User: Which surface of the HicA toxin from Pseudomonadota does this 93-residue minibinder cover?

Target: MPDFEKLLKKLDDLTTSANTSCNEFTNLLIALGFQIENCGSAGHKIARHPAVSLIEYPNYNCGHNKGEAVKRPYIKKLYKFVKQHEEVIKEYLQ

Starting binder: SPLIELLRARQQYLRDKVGDTQILSGDVLEEMRSLLKALGEDADEMDEEEIEKAAARHAGKGNEELARNLPIYRFLMAQHQAFKDALRALMAQ

A model of the two together, with the target as the first chain:
């Protein structure tokens, strides 16, 4: 099982990456325990974490075009969310 | 119990509205991002707060599309927060 610290480091690295694919980002969130739901417009996704809240579920967008990189502000938003709930998410993954 | 079922229905309604307003506000945000990019802003690097501020600057300078989209975004964000607050209050009971 991927260790939480390694997953968090990967997410941090993506906050400055120029070319993060939708699949790469989404798979990392799934490894962190998020449940990902497609909803609304094309590319829009909701990331639900069972350990955190039934109410707080950050969203992100994979862009309008196939192969478009995920915009870094969305990656930074998810990084902040994971850091904010670090202990609960870490415990959930153990 | 009929009361328990009413509370569950209220809770589900609020969850649906939190999701709906989150999606709709996100769609308007991305439209504003696209408009700002076309105006020369580095909008792909902007978070939600930065997008809102930049949109307000351009709307104030007479950009009609941003003057139209910005109030819609703000309304949806206000509704989103209100539905979240209502859901939290219901779940705390």

Expert: It covers a face of strands and loops and the helix beside it. Binder helix 1 lies across target C39, S41, I46, Y57, N61 and Y74, and helix 3 meets target I55 and E56. A binder loop and helix 2 face the target's basic K71, R72 and K77. All structures and binding outcomes here are computed, not measured.

User: Round 1 makes the binder mutations R15M and D44V. R15 in helix 1 grazes target L54 and Y57, and loop residue D44 rests against target K71. What do they do to binding?

Expert: They greatly impair predicted binding. No reliable complex emerges, so contacts cannot show which is responsible. The start remains the parent sequence, the best so far and the basis for each comparison.

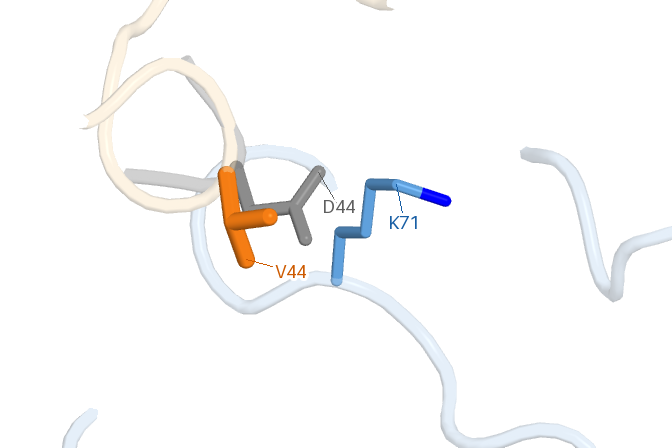
D44V beside target K71, with the old side chain gray, the new one orange and target residues blue. Throughout, dashed lines are the polar contacts of just the one model drawn; the text follows the consensus of the predictions, so the two can differ.

User: Round 2 is L3H, at a helix 1 position without steady target contact. Does this variant bind less well than the parent sequence?

Expert: No, it is predicted to bind better, and L3H is carried forward. Histidine makes no steady contact either, so the interface does not explain the gain.

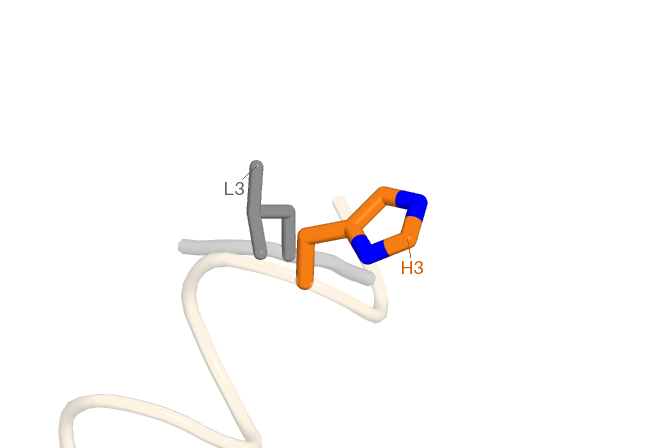
L3H, with no target residue near enough to draw.

User: Round 3 pairs I4R with K84Y. I4 has no lasting target contact, while K84 in helix 3 touches target I55 and forms a salt bridge with E56. Harmful or helpful?

Expert: Helpful, by prediction, and both are kept. R4 stays off the interface, and Y84 keeps the I55 contact without the bridge. Binder D27 also gains a hydrogen bond to the backbone of target S41. An aromatic ring may suit nonpolar I55, though this round cannot apportion credit.

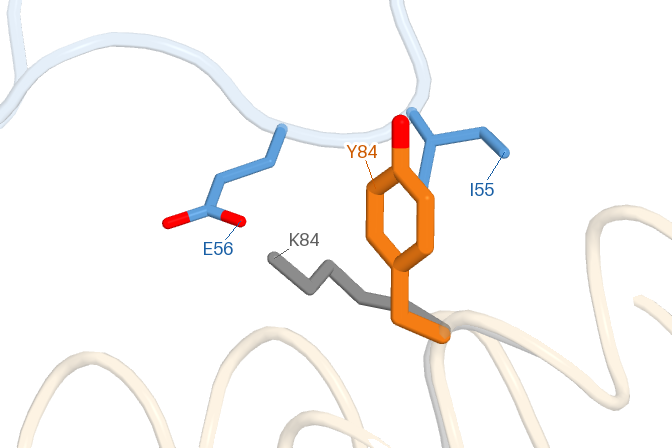
K84Y beside target I55 and E56.

User: Round 4 brings V28I in helix 1 and K61Q in helix 2, neither site in steady target contact. Briefly, how does binding change?

Expert: Predicted binding erodes sharply. Neither new residue engages the target, but binder I23 loses target I46 and binder D27 loses some contact with S41, suggesting an indirect effect.

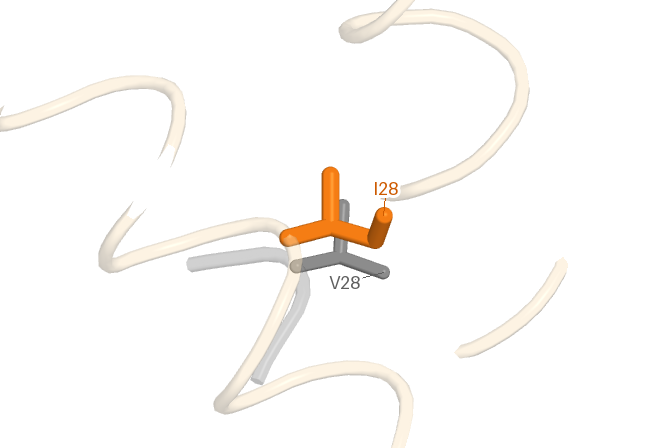
V28I, with no target residue close enough to show.

User: Round 5 is D27L with D47E. D27 in helix 1 hydrogen-bonds to target S41 and H44, and loop residue D47 brushes target P73. True or false: this costs binding.

Expert: True, much predicted binding is lost. L27 merely touches H44, and E47 skims target P73 and K80. Leucine's side chain cannot hydrogen-bond, a plausible cause, although D47E may contribute.

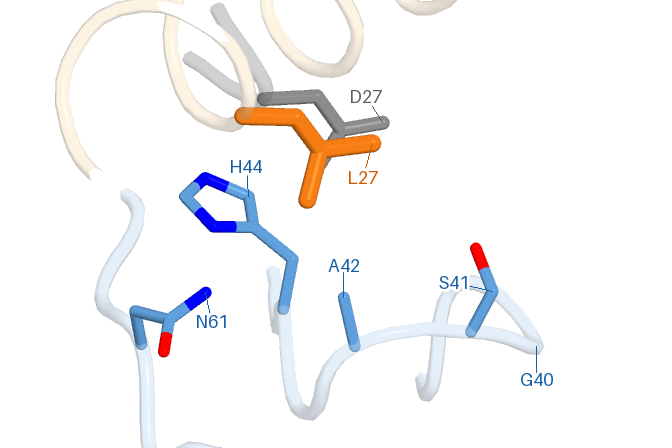
D27L among target G40, S41, H44 and N61.

User: Round 6 combines E45D and H80K. Loop residue E45 forms a salt bridge with target R72, and H80 in helix 3 hydrogen-bonds to target E56. Should the variant keep, gain or lose binding?

Expert: It is expected to gain binding, and both mutations join the parent sequence. D45 retains the R72 bridge, K80 forms one with E56, and binder V18 now touches target I55. Better charge pairing may explain this, but neither mutation is tested alone.

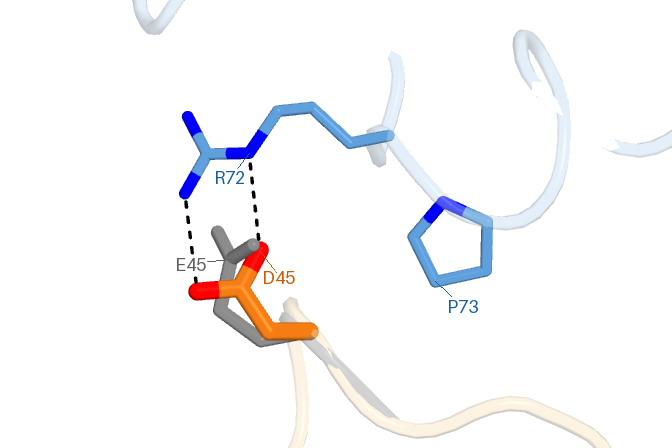
E45D beside target R72 and P73.

User: Round 7 tries Q22L and Y84K. Q22 in helix 1 touches target E56 and hydrogen-bonds to the Y57 backbone, while Y84 lies against target I55. What happens to binding?

Expert: Modelled binding is severely impaired. L22 contacts target I46, Y57 and N59 without the hydrogen bond, and K84 regains the E56 bridge. These contacts apparently fail to compensate for the amide and ring removed.

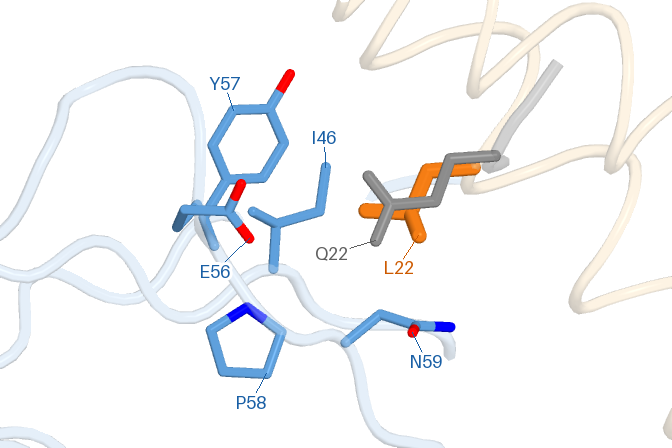
Q22L among target I46, E56, Y57 and N59.

User: Round 8 is Y84K alone, replacing the ring against target I55. Does it bind less well than the parent sequence?

Expert: Yes, far less well in the prediction. K84 touches I55 and pairs with target E56, but binder I23 and D27 lose contacts. Tyrosine itself therefore matters, perhaps because its broad ring seats the binder better than a flexible lysine does.

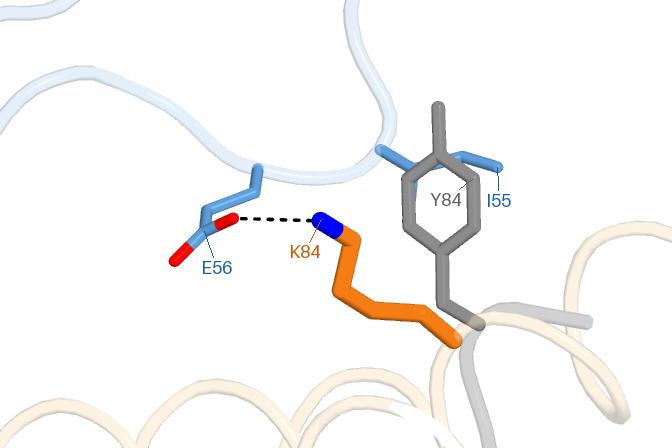
Y84K beside target I55 and E56.

User: Round 9 is R88L, where the helix 3 arginine also leans on target I55. Is that harmful or helpful?

Expert: Very harmful, according to the prediction. L88 still touches I55, so the contacts leave the loss unexplained. A nonpolar partner does not guarantee that a more hydrophobic residue will help.

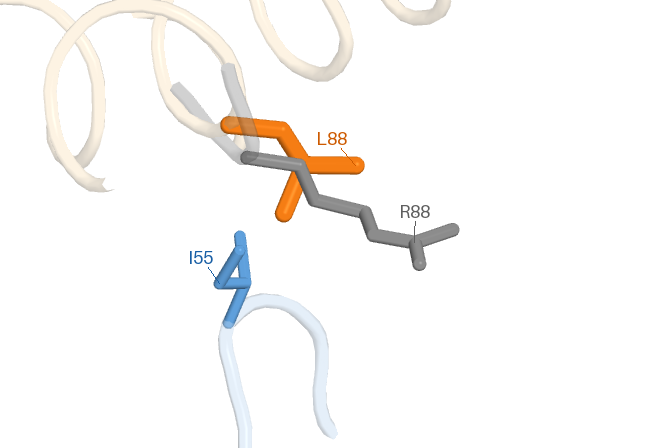
R88L beside target I55.

User: Round 10 takes Q22L alone, replacing the glutamine bonded to the target's Y57 backbone. How does binding change?

Expert: Computed binding drops steeply. L22 only grazes target E56, Y57 and N59, and binder D27 loses its hydrogen bonds to target S41. The glutamine's amide probably helps hold helix 1 in position.

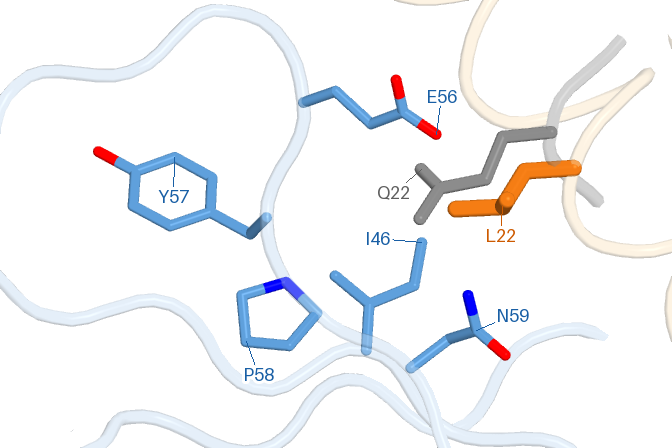
Q22L near target I46, E56, Y57 and N59.

User: Round 11 joins E30Y and M46Y. E30 in helix 1 touches target N61 and hydrogen-bonds to Y74, while loop residue M46 brushes target P73. True or false: the pair costs binding.

Expert: True, the predicted loss is large. With no dependable placement of the binder, new contacts are unknown. Either bulky ring might be hard to accommodate.

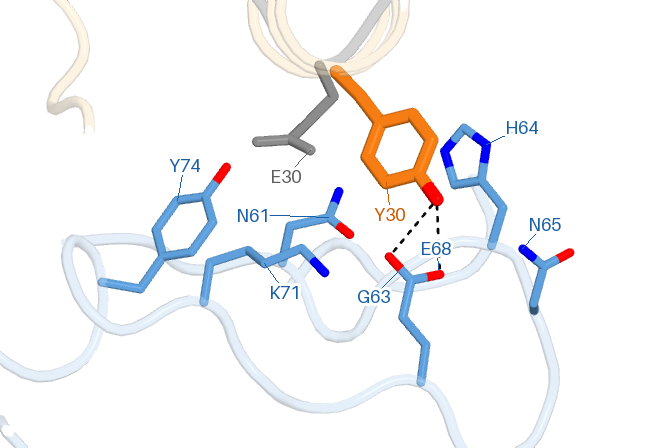
E30Y amid target residues including N61, K71 and Y74.

User: Round 12 is M46I, at that light contact with target P73. Is it expected to keep, gain or lose binding?

Expert: It is expected to lose a great deal. Binder I46 still grazes P73, while binder K37 comes near the similarly charged target K71. A branched side chain may reshape the loop, though that is tentative.

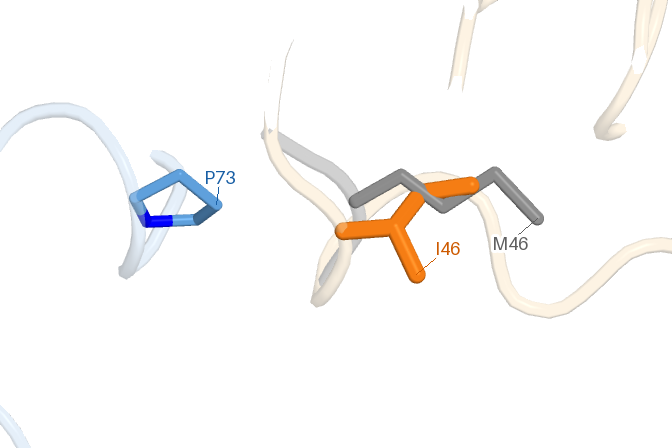
M46I beside target P73.

User: Round 13 is D45W, at the salt bridge to target R72. Explain its effect on binding.

Expert: It strongly impairs predicted binding, and no trustworthy complex results. Tryptophan is large and uncharged, so it probably suits this site poorly, whereas aspartate and glutamate can both pair with arginine.

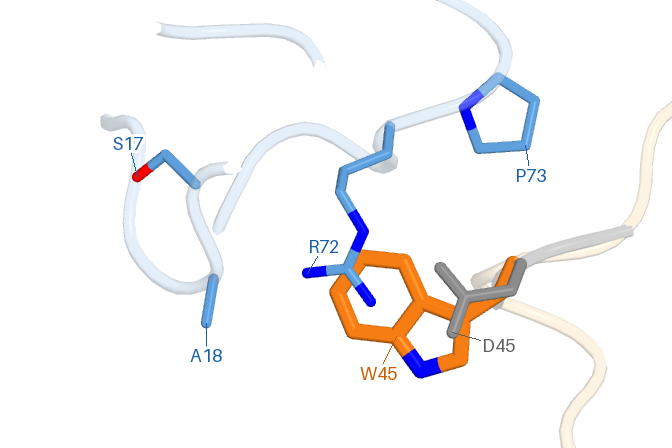
D45W, overlaid on the parent sequence's pose, near target S17, A18, R72 and P73.

User: Round 14 makes M46E and D47L, where both old residues skim target P73. Does this variant bind less well?

Expert: Yes, it is predicted to bind far less well, with no convincing bound arrangement. Exchanging nonpolar and charged character at adjacent positions may disturb the loop, but no contacts confirm that.

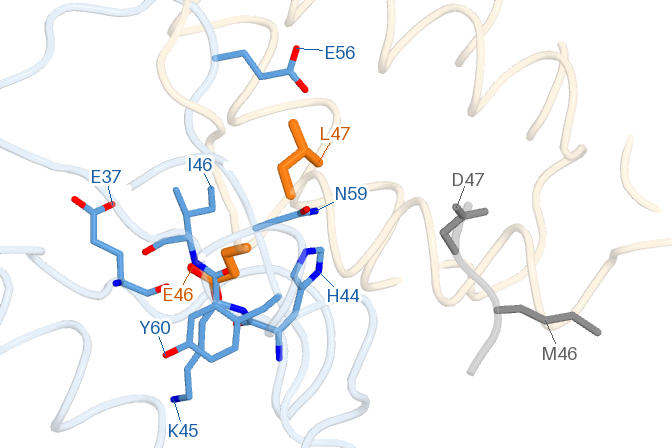
M46E and D47L, overlaid on the parent sequence's pose, with target residues including H44, I46, E56 and N59.

User: Round 15 couples D20E with Q22L. D20 in helix 1 lacks a steady target partner, and Q22 bonds to the target's Y57 backbone. Harmful or helpful?

Expert: Very harmful, as modelled. E20 finds no partner, and L22 only brushes target H44, I46, Y57 and N59. This resembles Q22L alone, so the missing amide could be explanation enough.

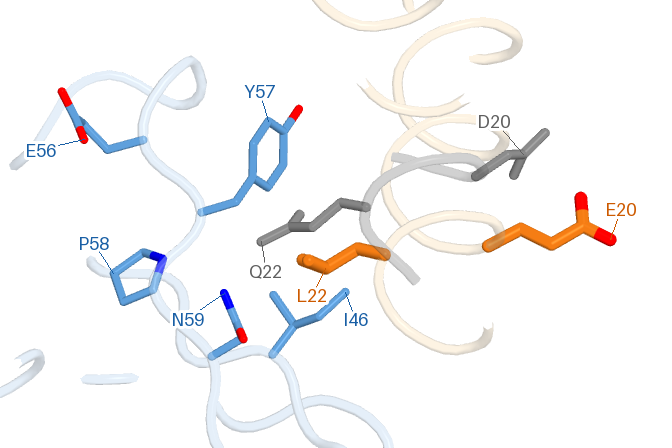
Q22L and D20E with target I46, E56, Y57 and N59.

User: Round 16 has D20E, off the interface, and Y84K, at the contact with target I55. Briefly, how does binding change?

Expert: Predicted binding erodes. K84 touches I55 and bridges to target E56, but binder D27 loosens at target S41 and binder E48 loses its salt bridge to target K77. Losing the ring again seems the likely cause.

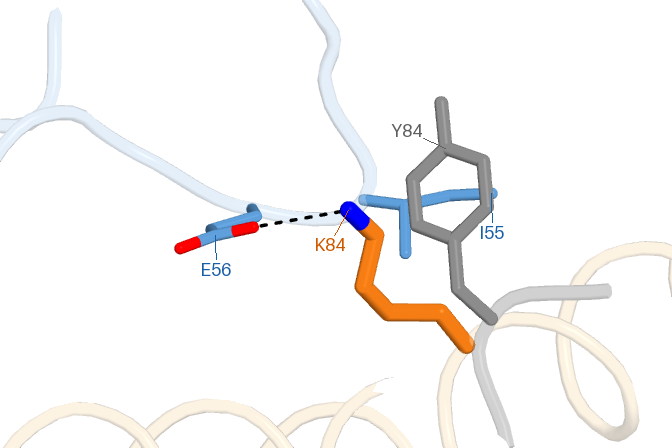
Y84K next to target I55 and E56.

User: Round 17 is D44H with Y84F, whose old residues touch target K71 and I55 respectively. True or false: binding suffers.

Expert: True, heavily so in the prediction. Both contacts persist, and binder E30 even gains a salt bridge with K71, so the contacts do not explain it. The aspartate's charge or the tyrosine's hydroxyl could matter.

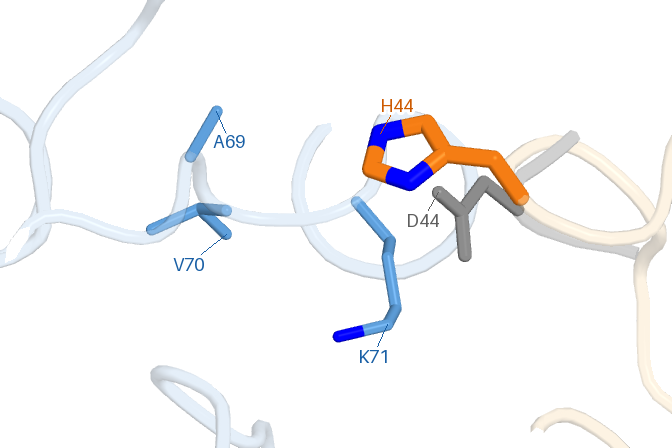
D44H beside target A69, V70 and K71.

User: Round 18 pairs E30D with M46E. E30 meets target N61 and Y74, and M46 grazes target P73. Would the variant keep, gain or lose binding?

Expert: A large loss is expected, and the binder cannot be reliably placed. Aspartate may be too short to reach Y74, or a charge at position 46 may unsettle the loop.

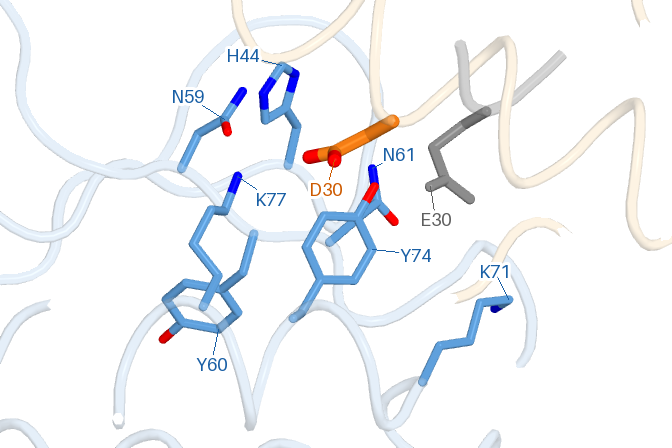
E30D, overlaid on the parent sequence's pose, with target residues including N61, K71 and Y74.

User: Round 19 makes I23L and D45N. I23 in helix 1 nestles against target C39 and I46, and D45 pairs with target R72. What does this do to binding?

Expert: It greatly impairs computed binding. L23 touches target C39 and H44, leaving I46, while N45 offers R72 a hydrogen bond in place of a salt bridge. Altered shape, lost charge or both may be responsible.

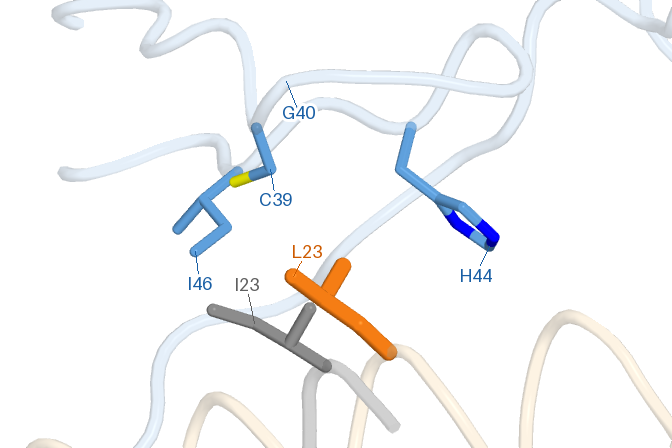
I23L among target C39, G40, H44 and I46.

User: Which design ranks best overall?

Expert: The round 6 design, carrying L3H, I4R, E45D, H80K and K84Y. Its predicted binding is far better than the start's, and its interface is confidently modelled.

Its sequence: SPHRELLRARQQYLRDKVGDTQILSGDVLEEMRSLLKALGEDADDMDEEEIEKAAARHAGKGNEELARNLPIYRFLMAQKQAFYDALRALMAQ

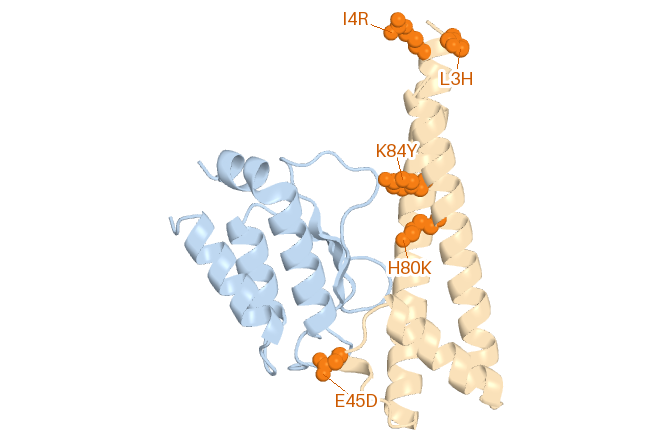
The whole final complex, with the target pale blue, the binder pale orange and side chains that differ from the start as orange spheres.

User: What does this target want from a binder?

Expert: In helix 1, the predictions favor well-placed polar groups: Q22 for the target's Y57 backbone, D27 for S41 and H44, and E30 for Y74, with nonpolar I23 against target C39 and I46. They favor acidic D44, D45 and E48 opposite target K71, R72 and K77. In helix 3, they favor K80 opposite target E56, with Y84, L87, R88 and M91 gathered around target I55.

Single mutations give the clearest things to avoid: leucine at binder position 22 or 88, lysine at 84, tryptophan at 45 and isoleucine at 46. The other interface preferences rest on paired mutations or contacts alone. The predictions also favor H3 and M46 in the binder, so a position with little target contact should not be assumed free to change.